The starting design was a 91-residue minibinder, modelled against a bacterial globin with its second and fifth helices forming most of the interface.

Target sequence: MSDQHPRYFRDPSDPIYTPADGPRGTVAPYRGLYEIMGEDNIKTMLRDFYRKLGTSKIAGMFTGDLDKASERSALFFIGLMGGPPLYHQTYGPPRMRARHIPFRITEDFRQEWLRLFNEVLDDSDRYQFPDAHLPEFRAFLEGFSSWMVNSEGP

Starting design: MSEEEEEEEEDGADKMLKEFEEEDKEFKKVMAMDPEELLKLFSKKVKSDKAARKLLKKMEKLLEEEGESEEVEKVLNQVKVFYLTHGGLKR

Structure prediction before any mutation:
């Protein structure tokens, strides 16, 4: 029961795939987004996203409290979107690659993750997300998630 | 007195992007270390951590007995994972 499902979790002895480009080419979101959307809309957006993750074909990776995970993710995005550095103040440096090493993140996982996030963004009016800045945000998600890939195969 | 550098506050996004680049450099540096470099670095940094010392002993034993082998590579990966996930190069 406590065994990690190998579809979603890496064996620590496995090689770590490291994308050659790293985070280069990742475009930050528009820094005005926090002022426009406000903290509550960003949190609601991430909560809606994490609830979609929890009922998706990749739900097996998300074994903890989804609402808490979404809140942590929202603090990360708030900082990227021009808000205060709440993630750093609460959890310290994000160390995103390191935090994701235990999880088996493949290109297939990335594509489903992106699909679900983009579904949330397709309802941008719900979060007062200005349409003019959606392309930059979608580009950020593409670059950031590409950097998180750490495993080959489906 | 107007000589004091008025440093612009680094916003949260710039700080995070800088941290991403620093983490990527750390990963690539660790991934590129050969077993002897990593062993030397790991033994300096992990003296007080019980789990890390177990990995260190296992790696030392396998290197002595087998040199470069598939089992050594698996333990090497575990050392790298431990180091990177426990803030090794940063503290």
């Amino acid at each position: 029961m406590s065994d990690q499902h190998p579809r979603y979790f890496r064996d620590p002895s496995d090689p770590i795939y490291t994308p050659a480009d790293g985070p280069r080419g990742t475009v930050a979101p528009y820094r005005g987004l926090y002022e426009i959307m406000g903290e509550d809309n960003i949190k609601t957006m991430l909560r809606d996203f994490y609830r979609k993750l929890g009922t998706s074909k990749i739900a097996g990776m998300f074994t903890g409290d989804l609402d808490k995970a979404s809140e942590r993710s929202a603090l990360f995005f708030i900082g990227l979107m021009g808000g205060p550095p709440l993630y750093h103040q609460t959890y310290g440096p994000p160390r995103m690659r390191a935090r994701h090493i235990p999880f088996r993140i493949t290109e297939d996982f990335r594509q489903e993750w992106l699909r679900l996030f983009n579904e949330v963004l397709d309802d941008s009016d719900r979060y007062q997300f200005p349409d003019a800045h959606l392309p930059e945000f979608r580009a950020f998600l593409e670059g950031f998630s590409s950097w998180m890939v750490n495993s080959e195969g489906p | 007195m107007s000589e004091e550098e008025e440093e612009e506050e680094e916003d949260g996004a710039d700080k995070m992007l800088k941290e991403f680049e620093e983490e990527d450099k750390e990963f690539k540096k660790v991934m590129a270390m050969d077993p002897e470099e990593l062993l030397k670095l790991f033994s300096k940094k992990v003296k007080s951590d019980k789990a890390a010392r177990k990995l260190l002993k296992k790696m030392e034993k396998l290197l002595e007995e087998e040199g470069e082998s598939e089992e050594v590579e698996k333990v090497l990966n575990q050392v790298k994972v431990f180091y990177l996930t426990h803030g090794g190069l940063k503290r």

All structures and outcomes here were computed, not measured in an assay. On binder helix 2, M16 and F20 lay against a hydrophobic patch that included target F76, L80, F144 and W147. Acidic residues flanked them: binder D11 and D14 paired with target R31, E26 paired with target R95, and E23 hydrogen-bonded to the backbone of target M96, R97 and A98. Helix 5 rested on target I101 and the loop around target S13. This design was the first baseline.

E23S+K28E+K74E+G87P reduced predicted binding. The short S23 lost the glutamate's hydrogen bonds to the target backbone, and binder E26 lost its salt bridge. New salt bridges from binder E28 and D24 to target R97 apparently did not compensate.

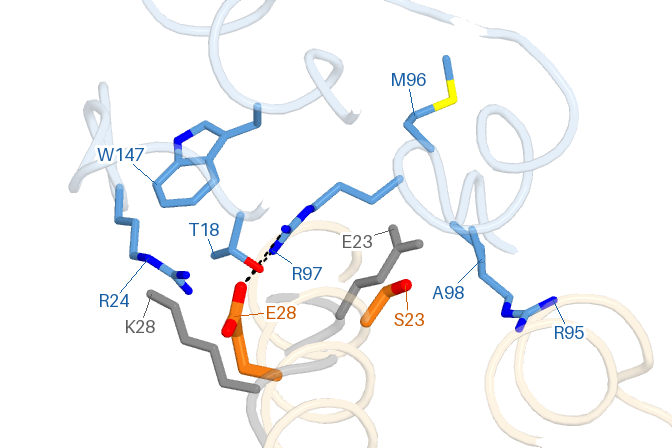
E23S and K28E near target T18 and R95 to A98, with old side chains gray, new ones orange and target residues blue. Each close-up shows one of several predicted models, with close polar atoms joined by dashes; the discussion ignores those that don't recur across predictions.

With L17K+K28L+K74I+Q78Y, predicted binding was much weaker. The binder could not be placed reliably, so its new contacts were unknown. Binder K28 had hydrogen-bonded to the backbone of target A20, which a leucine side chain cannot do, but that was only one possible cause.

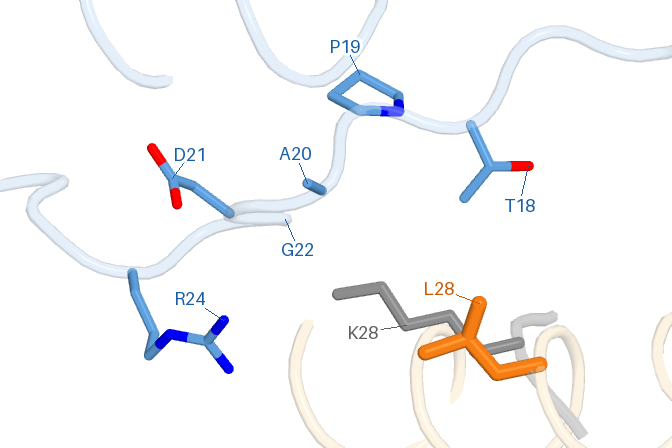
K28L laid onto the baseline pose, near target T18 and A20.

L17K+E26R+K28H+K74Y also greatly reduced predicted binding and left the pose uncertain. E26R put a positive charge where the binder had paired with target R95, and L17K put another near target R31, so repulsion may have contributed.

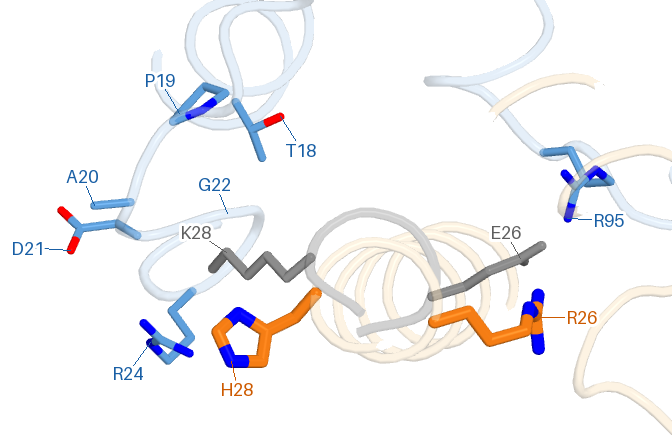
K28H and E26R laid onto the baseline pose, near target T18, A20 and R95.

D11S+A13E+E21D+K74R left predicted binding essentially unchanged. The salt bridge to target R31 lost at binder position 11 reappeared at E13, which kept its backbone hydrogen bond to target G79. One acid plausibly stood in for the other. Binder R74 added a hydrogen bond to target S13, with no net gain for the variant.

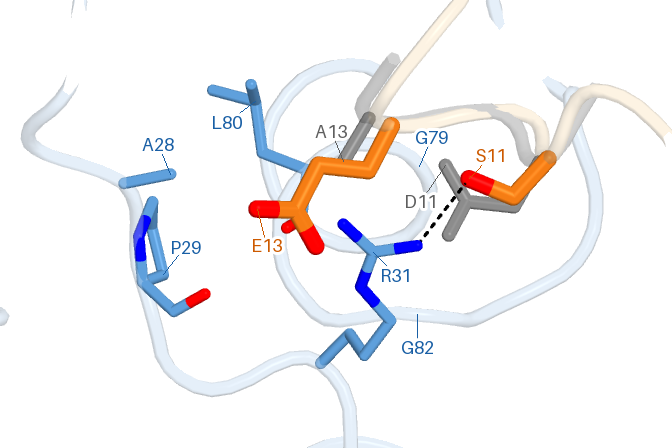
A13E and D11S beside target R31, G79 and L80.

For F20Y+M31H, predicted binding was weaker. Binder Y20 stayed against target P23, F144 and W147 but lost F76, suggesting that a hydroxyl fitted this nonpolar patch poorly. Binder H31 only grazed target I16, where methionine had packed, and D24 lost its hydrogen bond to target W147. Either substitution could have been responsible.

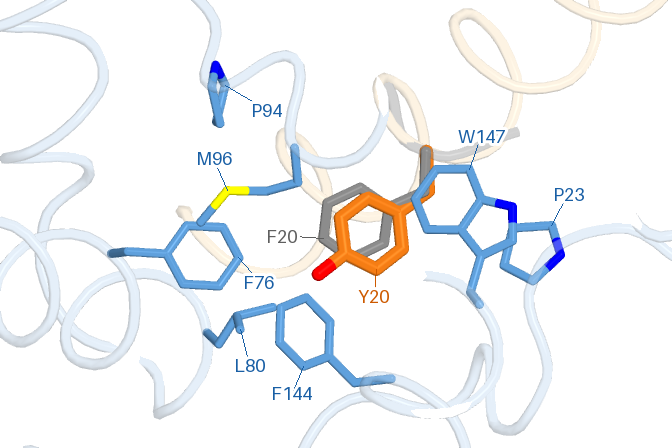
F20Y among target P23, F76, F144 and W147.

L17M+E19D+D24S+G87N made no appreciable difference to predicted binding. The shorter D19 and S24 kept their hydrogen bonds to target H88 and W147, respectively, while M17 reached target T26, V27 and A28. Losses elsewhere, including binder F20's contact with target F76, may have offset the added packing.

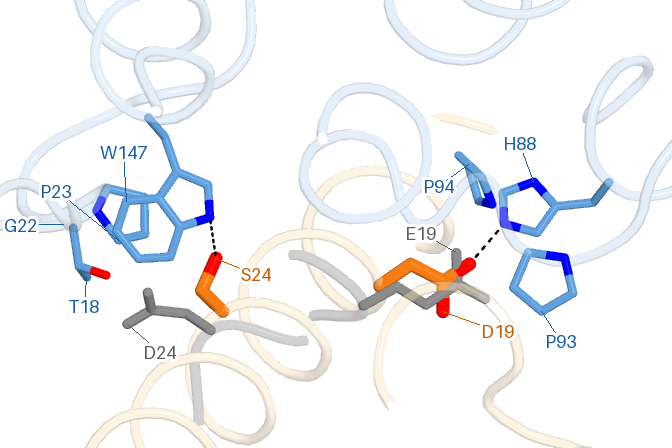
E19D and D24S with target P23, H88, P94 and W147.

M16P+F20Y+V81I+L84R weakened predicted binding sharply, and no dependable pose emerged. Binder M16 had rested on target F76 and L80; proline lacks both its reach and the backbone NH that a helix relies on. L84R also put a charge where leucine had met target I101. The individual effects could not be separated.

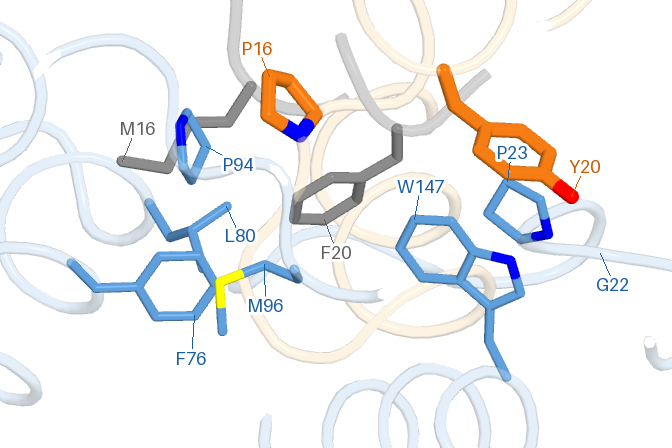
F20Y and M16P laid onto the baseline pose, near target F76, L80 and W147.

After E21Q+R91Q, predicted binding was about the same. Binder Q21 only brushed target P23 and R24, and position 91 had no lasting contact before or after. Neither original charge seemed important.

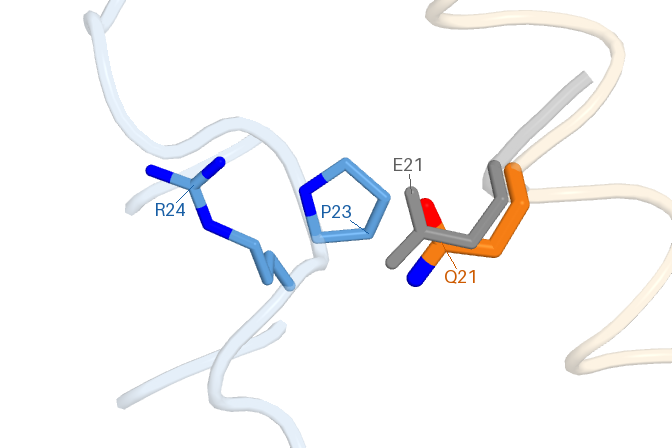
E21Q beside target P23 and R24.

The variant D14N+F20L+D24N+N77Q had reduced predicted binding. Binder L20 gained target M96 but lost P23 and F76, perhaps because leucine spans less of the patch than an aromatic ring. N14 held target R31 by a hydrogen bond in place of a salt bridge, while N24 and Q77 lost hydrogen bonds to target W147 and the target S13 backbone, respectively.

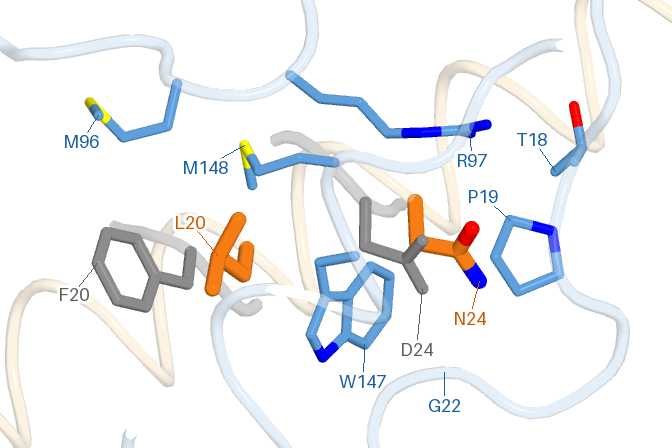
F20L and D24N near target M96, R97 and W147.

D14R+E26K+F27Y+L84A made predicted binding far weaker. With no trustworthy pose, the cause could only be inferred: the binder acids that had paired with target R31 and R95 both became basic and probably repelled them. L84A also removed most of a side chain that had touched target I101.

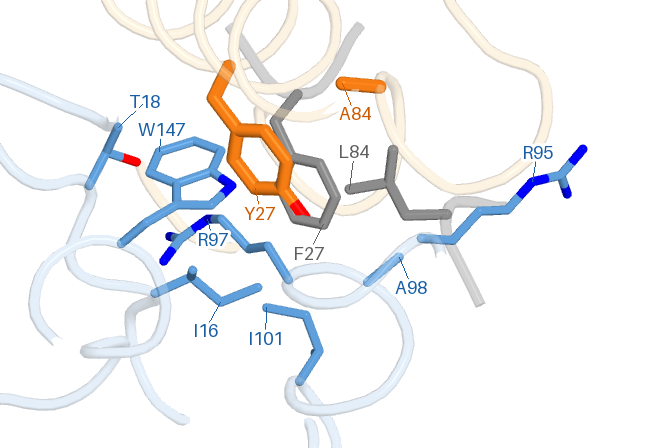
F27Y and L84A near target R95, R97 and I101.

With D11E+L17F+E23R+D24S, predicted binding was again greatly reduced and the binder's placement unresolved. E23R was a likely contributor, since it replaced an acceptor of hydrogen bonds from the target backbone with a positive group beside target R95 and R97.

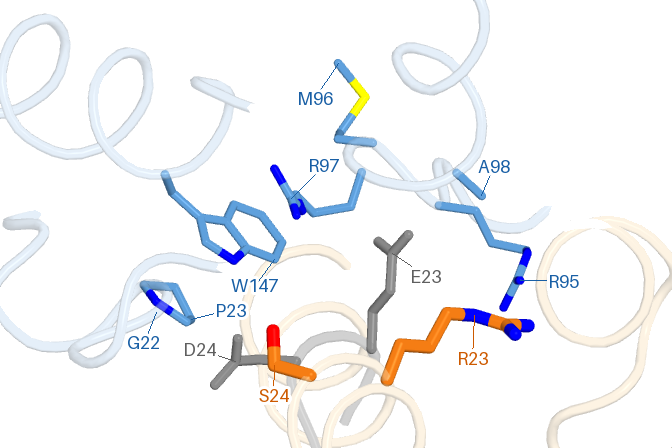
E23R and D24S laid onto the baseline pose, near target R95 to A98 and W147.

M16Y+E21Q+L84F+K90N improved predicted binding, and all four substitutions entered the baseline. Binder Y16 kept methionine's contacts with target F76 and L80, added G79 and H88, and hydrogen-bonded to the F76 backbone. Binder F84 settled on target I16, giving up target I101 and a hydrogen bond to R95. Binder A13 switched its backbone bond from target G79 to L80, and binder D14 lost its salt bridge. Since E21Q had appeared neutral and N90 made no stable contact, the new aromatic residues were the likelier source of the gain.

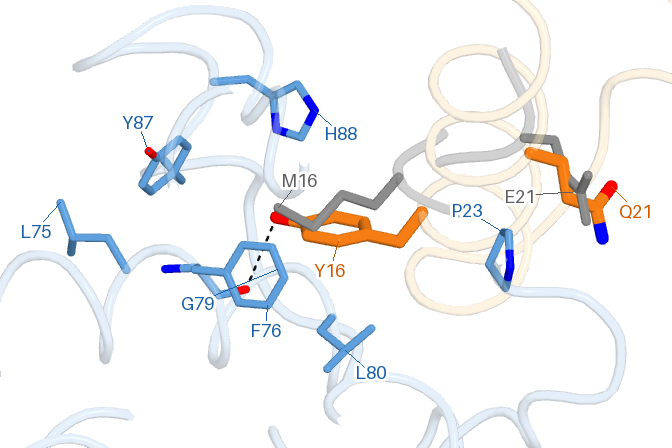
M16Y and E21Q with target P23, F76, G79, L80 and H88.

Against this baseline, Y16F+F20L+Q21E+N77Q gave weaker predicted binding. Binder F16 still lay among hydrophobic residues but had no hydroxyl to bond to the target F76 backbone. L20 retained only target W147 from phenylalanine's broad footprint, and Q77 again lost the bond to target S13. F20L and N77Q had already appeared together in a weaker variant, so the loss could not be assigned to the hydroxyl alone.

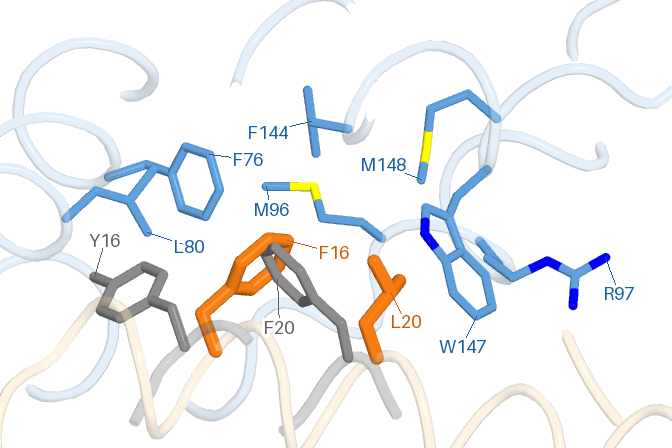
Y16F and F20L among target F76, L80, M96, F144 and W147.

D24S+M31K reduced predicted binding. Binder S24 still touched target P23 and W147 but made no hydrogen bond, and K31 left target I16 for T18. Binder Y16 also lost its bond to target F76. D24S had been tolerated in one earlier combination, which hinted that losing methionine's nonpolar contact mattered, although serine had kept the W147 bond on that occasion.

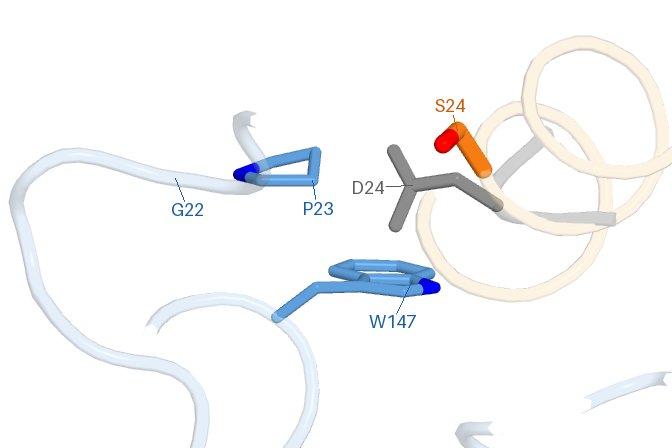
D24S beside target G22, P23 and W147.

With L17F+F27E, predicted binding was stronger, and both substitutions were kept. Binder F17 held leucine's contacts with target T26 and A28 and extended to L80 and F140, adding a ring to the hydrophobic cluster. Binder E27 gave up packing against target I16 and I101 for a hydrogen bond to target T18 and a salt bridge with R97. Binder D14 also regained target R31. Neither substitution was tested alone, but L17F had earlier accompanied E23R in a much weaker variant, a reminder that a group's outcome need not apply to each member.

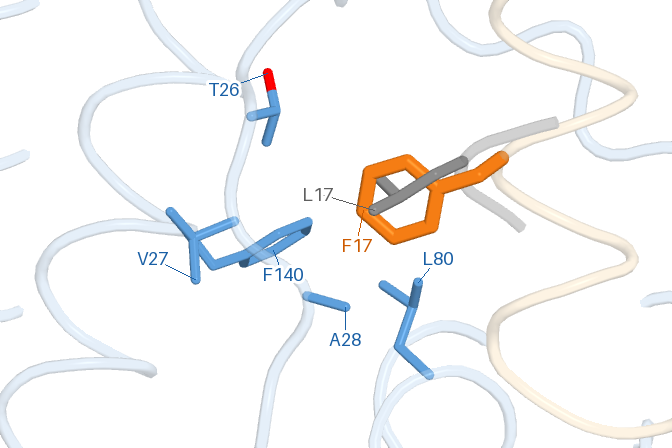
L17F among target T26, A28, L80 and F140.

The best design overall was therefore M16Y+L17F+E21Q+F27E+L84F+K90N, with a confidently modelled interface and far stronger predicted binding than the start.

Final design: MSEEEEEEEEDGADKYFKEFQEEDKEEKKVMAMDPEELLKLFSKKVKSDKAARKLLKKMEKLLEEEGESEEVEKVLNQVKVFYFTHGGLNR

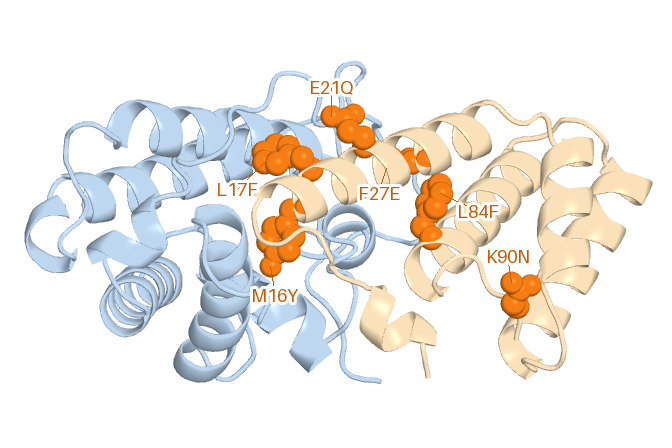
The whole final complex, with the target pale blue, the binder pale orange and side chains that differ from the start as orange spheres.

Against this globin, the predictions favored an aromatic cluster on helix 2 bordered by acids. Binder Y16, F17 and F20 covered target F76, L80, F140, F144 and W147, with the tyrosine also bonding to the backbone. Acids at binder positions 14 and 27 paired with target R31 and R97, and glutamate at 23 reached the backbone of target M96 to A98. Nonpolar side chains at binder positions 31, 81 and 84 gathered on target I16, while N77 bonded to the target S13 backbone. Binder positions 21, 90 and 91 tolerated change.

The predictions disfavored variants that brought positive charge toward the target's arginines, shortened E23, replaced F20 with leucine or tyrosine, made position 31 polar, or put proline in helix 2. Each of these came with other substitutions, so the preferences at single positions remained inferences.